Mutating a helical minibinder against a pectinesterase inhibitor domain

A phenylalanine on one of the target's helices stood in the middle of this site, with leucines to one side and a histidine and aspartates nearby. The target was a pectinesterase inhibitor domain-containing protein from Solanoideae, and the binder was a 79-residue minibinder that met it with two helices.

Target sequence: MEQKILLLIFFYLLNNSSANVIDSVCKATQDYKLCNESLASNPNSANEDAKGLARIMLYMALHKTTHIIVYVKRMIIENKFPDYRSVCEDCLEACDKNYNFILHHFVLNAIKYFEVEMYHDATFAIGLSGLNVSTCADACVNCNAFNLTNRSNEYAYFVLVVGDVIDYLY

Starting binder: MSKKKKKKLEKELKKVLEKYYKARYELGKEFFKVYDELKKNGNMTEKTFDELFKKFAKDHRELFEELKKLLREVEKKYK

All structures and binding effects were computed with a model, not measured. Each step mutated the best design so far, called the incumbent, and its mutations were kept only if they improved on it. Mutations always refer to the binder.

Step 1 was Y21E/F31T/L67E. Y21 lay against target Q30, F31 against target F106 and L128, and L67 had no regular partner. Swapping these in left a far weaker predicted binder, and the model could not place it reliably. Lost aromatic surface, or a new charge that unsettled the helices, may have been responsible.

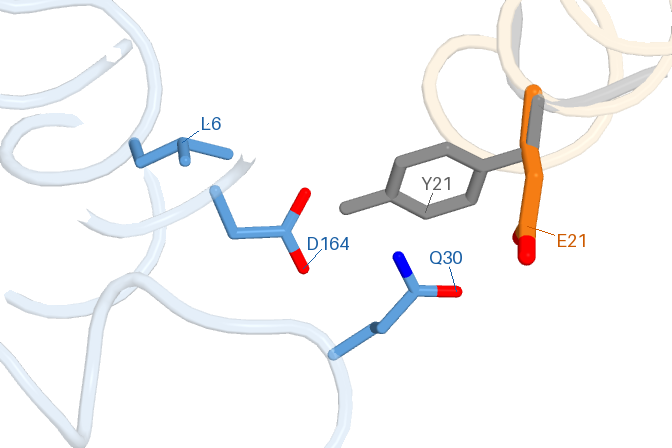
Y21E overlaid on the earlier pose near target L6, Q30 and D164, with the old side chain gray, the new one orange and target residues blue. These views use one predicted model apiece and draw its polar contacts as dashes; the description keeps to bonds found in a majority of the models.

Step 2 brought Y35L/R61N/E75F. Y35 touched target F101, R61 touched target H120, and E75 made no lasting contact. The set badly hurt predicted binding. No dependable complex emerged, so it was only an inference that the shorter side chains at 35 and 61 fell short of their partners.

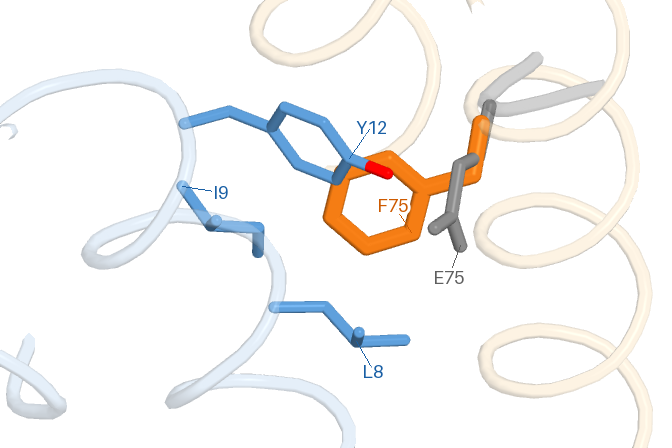
E75F overlaid on the earlier pose, with target L8, I9 and Y12.

Step 3 was F32L/K54R/R61A. F32 sat among target F106, L128, L131 and N132, K54 touched target Y113 and formed a salt bridge with D121, and R61 met target H120. The variant showed a large loss in computed affinity. The binder shifted, L32 missed target L131, and R54 lost the bridge. Leucine may have underfilled the hydrophobic patch, though its effect was not isolated.

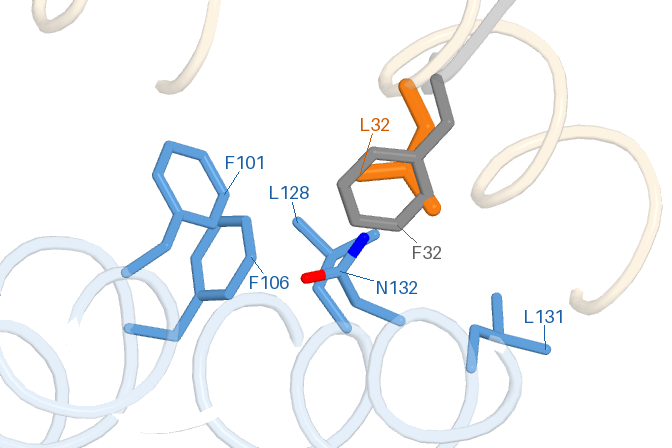
F32L among target F106, L128, L131 and N132.

Step 4, Y21F/K54S/L71Y, changed the tyrosine beside target Q30, the lysine paired with target D121, and a leucine without a partner. Basically, modelled binding went nowhere, and the start remained the incumbent. F21 spread onto target T29 and D164, while S54 and Y71 made no lasting contact. The salt bridge seemed dispensable, or else gains elsewhere offset its loss.

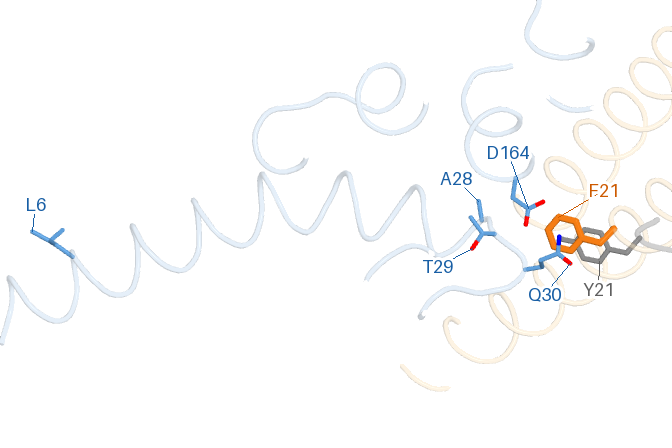
Y21F beside target T29, Q30 and D164.

Step 5 was R24K/Y35E/K54R. R24 formed salt bridges with target D164 and D167, Y35 leaned on target F101, and K54 paired with target D121. The predicted outlook was negative. In a shifted pose R54 kept its bridge, but K24 only grazed target D167 and E35 hardly reached F101. Glutamate is a poor partner for a phenyl ring, and either weakened contact could have explained the loss.

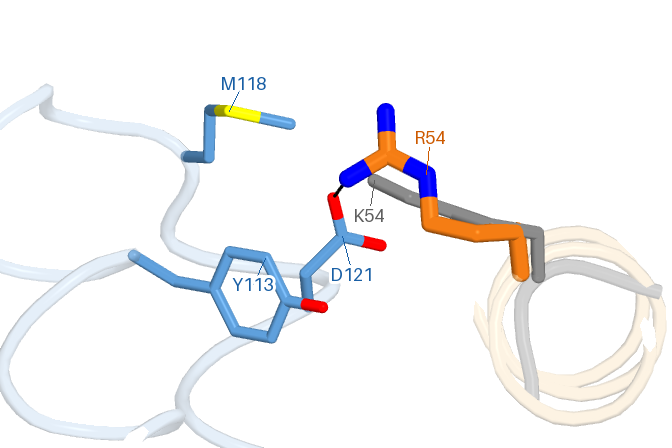
K54R near target Y113, M118 and D121.

Step 6 was G28M/A57S/H60Y. G28 scarcely reached target L128 and L131, A57 touched target F124, and H60 touched target T123 and F124. Once these were in the sequence, predicted affinity was higher, and the variant became the incumbent. M28 settled against target G127 and L128, while S57 and Y60 hydrogen-bonded to target D121 and D167 respectively, both staying against F124. Methionine probably filled space that glycine had left, and hydroxyls suit carboxylates, but the credit belonged to the set.

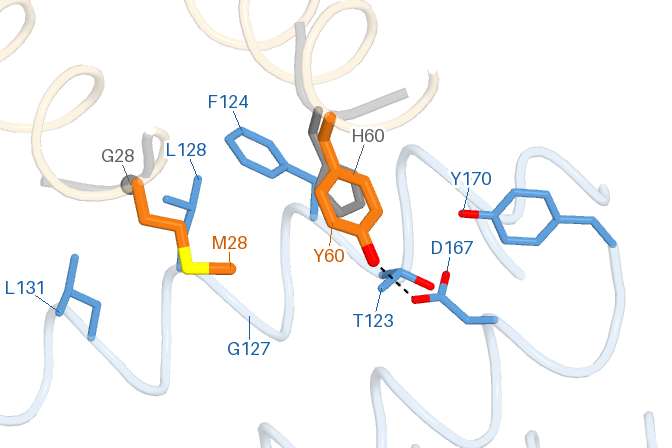
H60Y and G28M with target T123, F124, G127, L128 and D167.

Step 7 was K14H/K29R/K68Y. In the new incumbent, K14 formed a salt bridge with target E2, K29 brushed target L131, and K68 hydrogen-bonded to the backbone of target Y170. The swap left a weaker binder in the model. H14 and Y68 lost their partners while R29 changed little, suggesting that the lysines' outlying polar contacts had been useful.

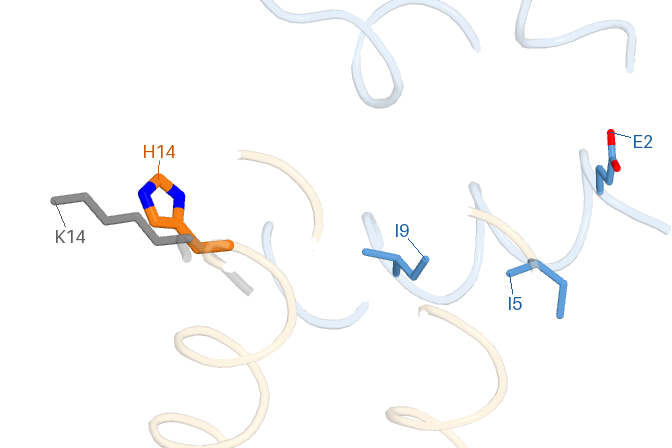
K14H near target E2, I5 and I9.

Step 8 brought L9M/L13F/E18Y. Binder L9 grazed target L13, binder L13 rested on target I9 and L13, and E18 lay near the like charge of target E2. The set did not appreciably change predicted binding and was dropped. F13 met target F10, while M9 and Y18 had no regular partners. The exact packing against the target's N-terminus apparently mattered little.

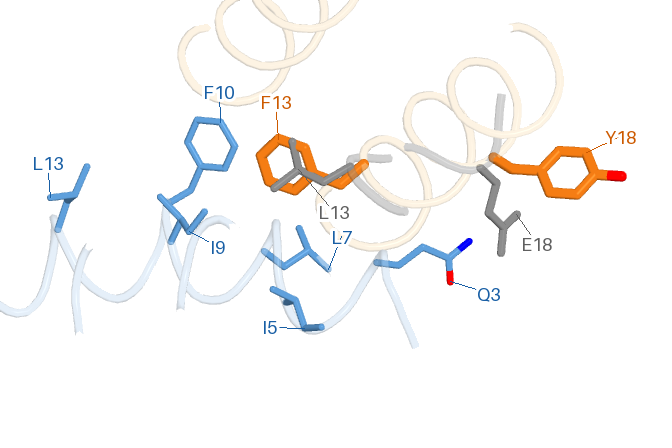
L13F and E18Y with target I5, I9, F10 and L13.

Step 9 was L17R/L27H/K58D. L17 lay against target I5, L8 and I9, L27 touched target F124, and K58 had no steady partner. The variant showed a gain in predicted affinity and became the incumbent. R17 gave up the N-terminal contacts, H27 stayed on target F124, and M28 now reached that ring too. D58 hydrogen-bonded to target H120 despite the nearby negative charge of D121. The new bond and added packing plausibly outweighed the costs, though no mutation was tested alone.

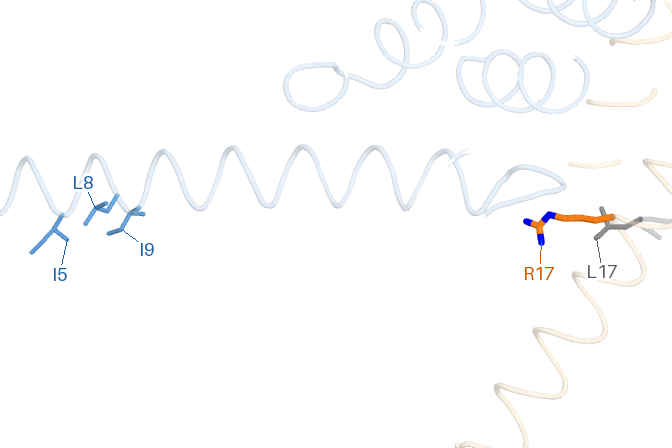
L17R with target I5, L8 and I9.

Step 10 was Y21F/A23I/K54R. Y21 touched target Q30 and hydrogen-bonded to its backbone, A23 had no partner, and K54 paired with target D121. Computed binding moved essentially nowhere, so the incumbent stayed. F21 exchanged the hydrogen bond for contact with target T29 and D164, R54 kept the bridge, and I23 stayed clear. It looked like an even trade.

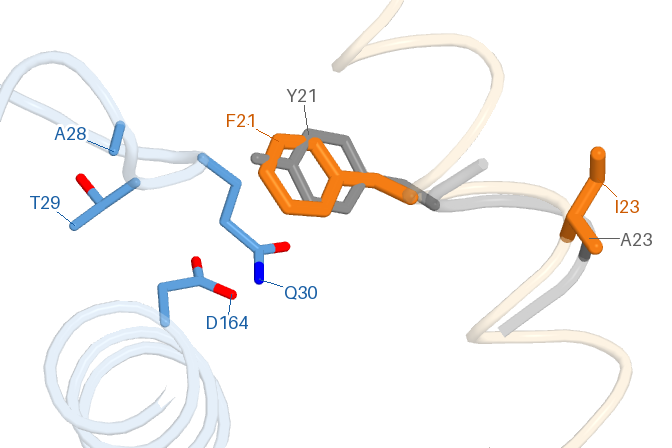
Y21F and A23I near target A28, T29, Q30 and D164.

Step 11 was F56M/Y60M/F64Y. F56 touched target F124, Y60 lay across target T123 and F124 while bonding to D167, and F64 met target D167 and Y170. The predicted outlook was neutral, and nothing was kept. Both methionines still touched target F124, so rings were apparently not essential there. M60 lost target D167, but Y64 hydrogen-bonded to that residue's backbone, perhaps compensating.

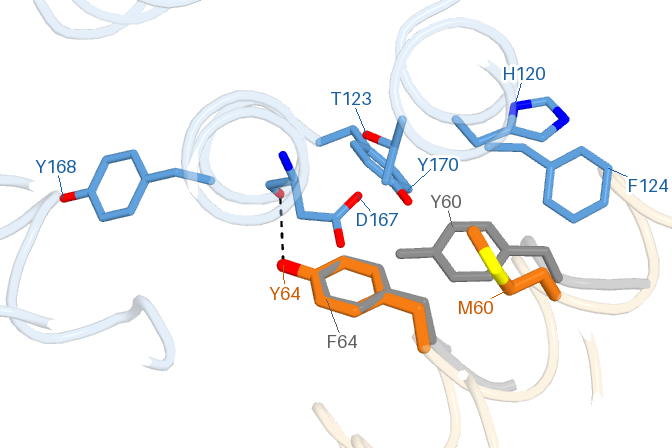
Y60M and F64Y with target T123, F124, D167 and Y170.

Step 12, Y21F/R61N/F64W, altered the partners of target Q30, of H120, and of D167 and Y170. With these in place, expected affinity was lower. N61 still touched target H120 and W64 added a bond to the backbone of target Y170, although Y60 lost its packing against target D167. Since Y21F had appeared in neutral variants, suspicion fell on positions 61 and 64.

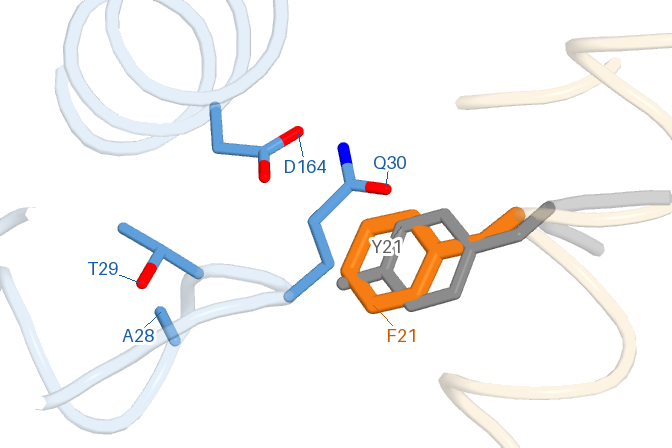
Y21F with target A28, T29, Q30 and D164.

Step 13 was R24K/R61N/F64W. R24 paired with target D164, R61 met target H120, and F64 met target D167 and Y170. Swapping these in gave a weaker predicted binder, even though K24 bridged both target D164 and D167. F31 lost target F106, but the mutated residues' contacts did not explain the decline. The recurring R61N/F64W pair was the likelier cause.

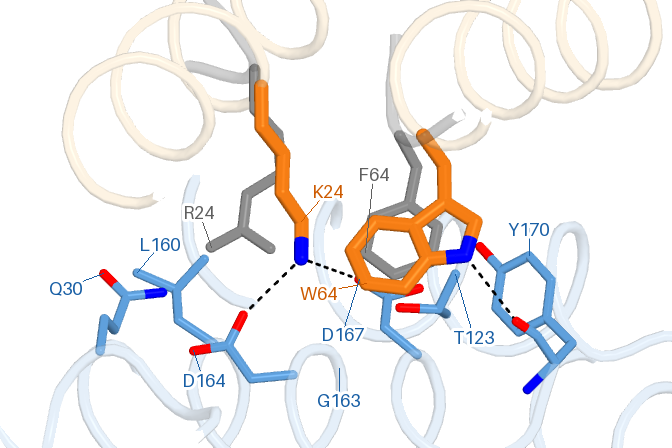
R24K and F64W near target D164, D167 and Y170.

Step 14 brought D58E/R61E/F64L. D58 hydrogen-bonded to target H120, R61 lay against the same histidine, and F64 touched target D167 and Y170. The set hurt modelled binding. E58 only skimmed the histidine, while E61 and L64 kept their neighbours. Glutamate may have been too long for the bond at 58, and extra negative charge may have suited this acidic region poorly.

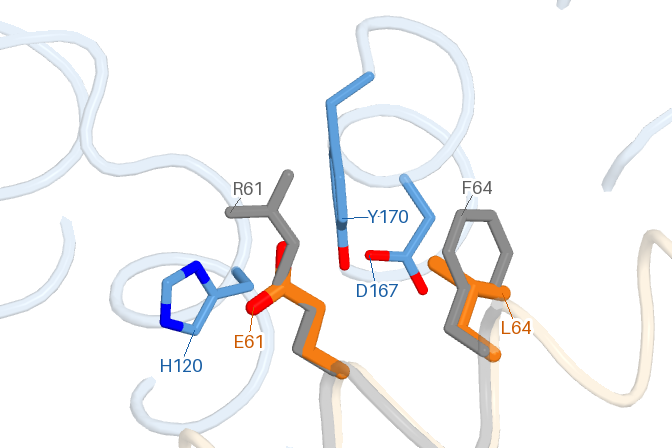
F64L and R61E with target H120, D167 and Y170.

Step 15 was F53I/S57A/D58Q. F53 nestled among target Y113, D121, F124, A125 and L128, while S57 and D58 bonded to target D121 and H120. The variant showed a large loss in predicted affinity. I53 reached only target F106 and Y113, and the hydrogen bonds vanished along with the K54 salt bridge. Branched isoleucine probably could not fill the ring's place, with the polar losses adding to the damage.

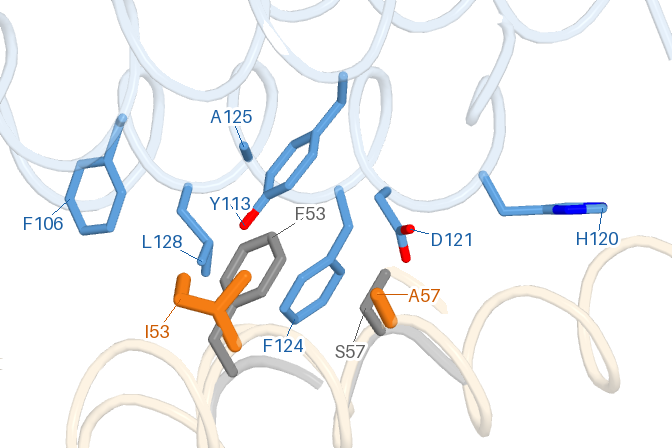
F53I and S57A among target Y113, D121, F124 and L128.

Step 16 was F32M/F49N/F53I. F32 covered target F106, L128, L131 and N132, F49 touched target H105 and F106, and F53 sat between target Y113 and F124. Basically, this pushed predicted binding steeply downward. M32 retained only target F106, I53 only Y113, and N49 made glancing contacts. New polar links from binder D50 to target K112 and Y113 apparently could not replace so much hydrophobic burial.

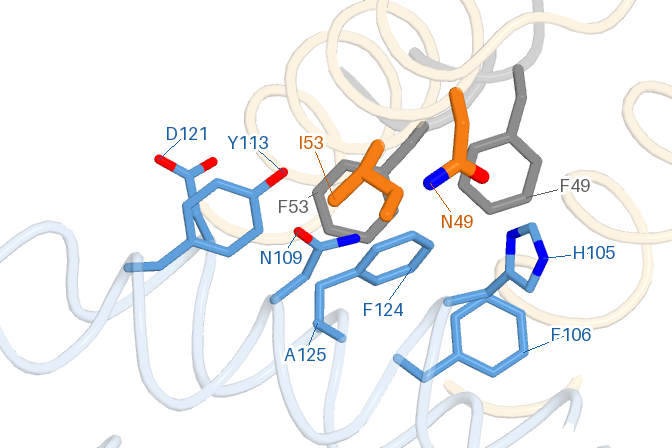
F53I and F49N with target H105, F106, Y113 and F124.

Step 17, F53Y/S57L/D58N, changed the ring between target Y113 and F124 and the residues bonded to target D121 and H120. The computed outlook was strongly negative. Y53 kept only target F124 and L128, L57 pressed on target D121 without bonding, and N58 lost its partner. The pocket may have lacked room for a hydroxyl, or leucine may have crowded the aspartate.

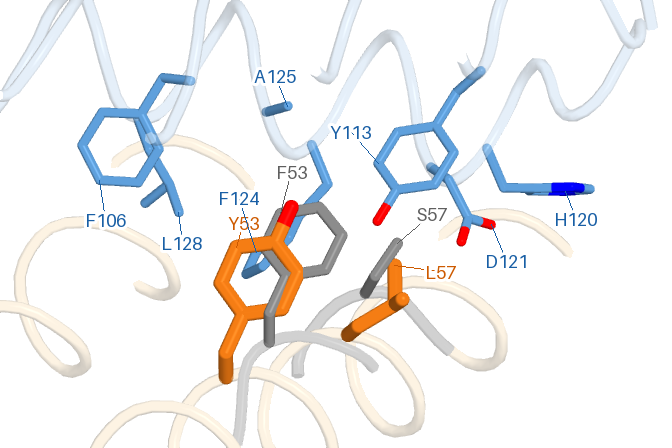
F53Y and S57L among target Y113, D121, F124 and L128.

Step 18 was M28F/S57L/E65Y. M28 touched target F124, G127, L128 and L131, S57 bonded to target D121, and E65 grazed target Y170. Once these were in, predicted affinity was far lower. F28 kept the same neighbours and Y65 brushed target H120, but L57 lost the hydrogen bond. As in step 17, H27 and F31 came away from target F124, suggesting that the shared leucine was too bulky.

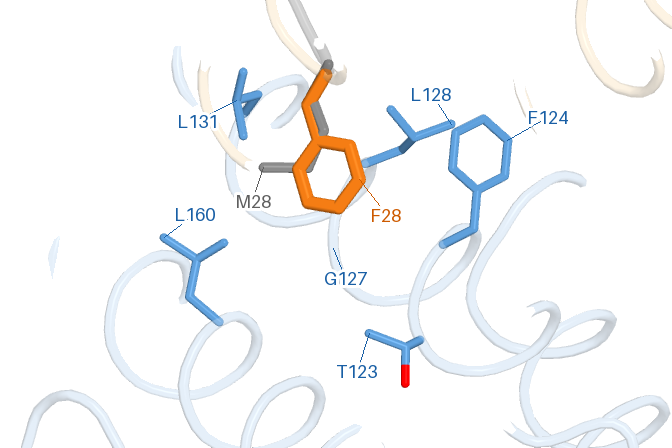
M28F with target F124, G127, L128 and L131.

The best design overall was the incumbent from step 9. It carried L17R/L27H/G28M/A57S/K58D/H60Y and was predicted to bind far better than the start.

Final binder: MSKKKKKKLEKELKKVREKYYKARYEHMKEFFKVYDELKKNGNMTEKTFDELFKKFSDDYRELFEELKKLLREVEKKYK

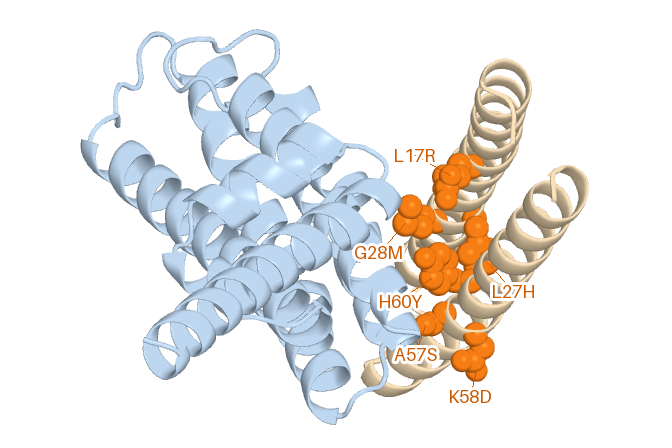
The final complex, with the target pale blue, the binder pale orange and side chains that differ from the start as orange spheres.

The predictions favored a hydrophobic core of binder F31, F32, F49 and F53 over target F106, Y113, F124 and L128, with Y35 beside target F101 and methionine at 28 over target G127. Around that core they favored well-fitted polar side chains: R24 for target D164, a small serine at 57 for D121, aspartate at 58 for H120, and tyrosine at 60 for D167. They also favored keeping R61, K14 and K68, with phenylalanine or tyrosine at 64. Phenylalanine at 21, serine or arginine at 54, and methionine at 56 and 60 were tolerated.

The changes to avoid, by the same predictions, were replacing the core phenylalanines, putting leucine at 57, shortening the side chains at 35 or 61, and giving up the bond from 58 to target H120. Because every step combined mutations, each of these single-position preferences remained an inference.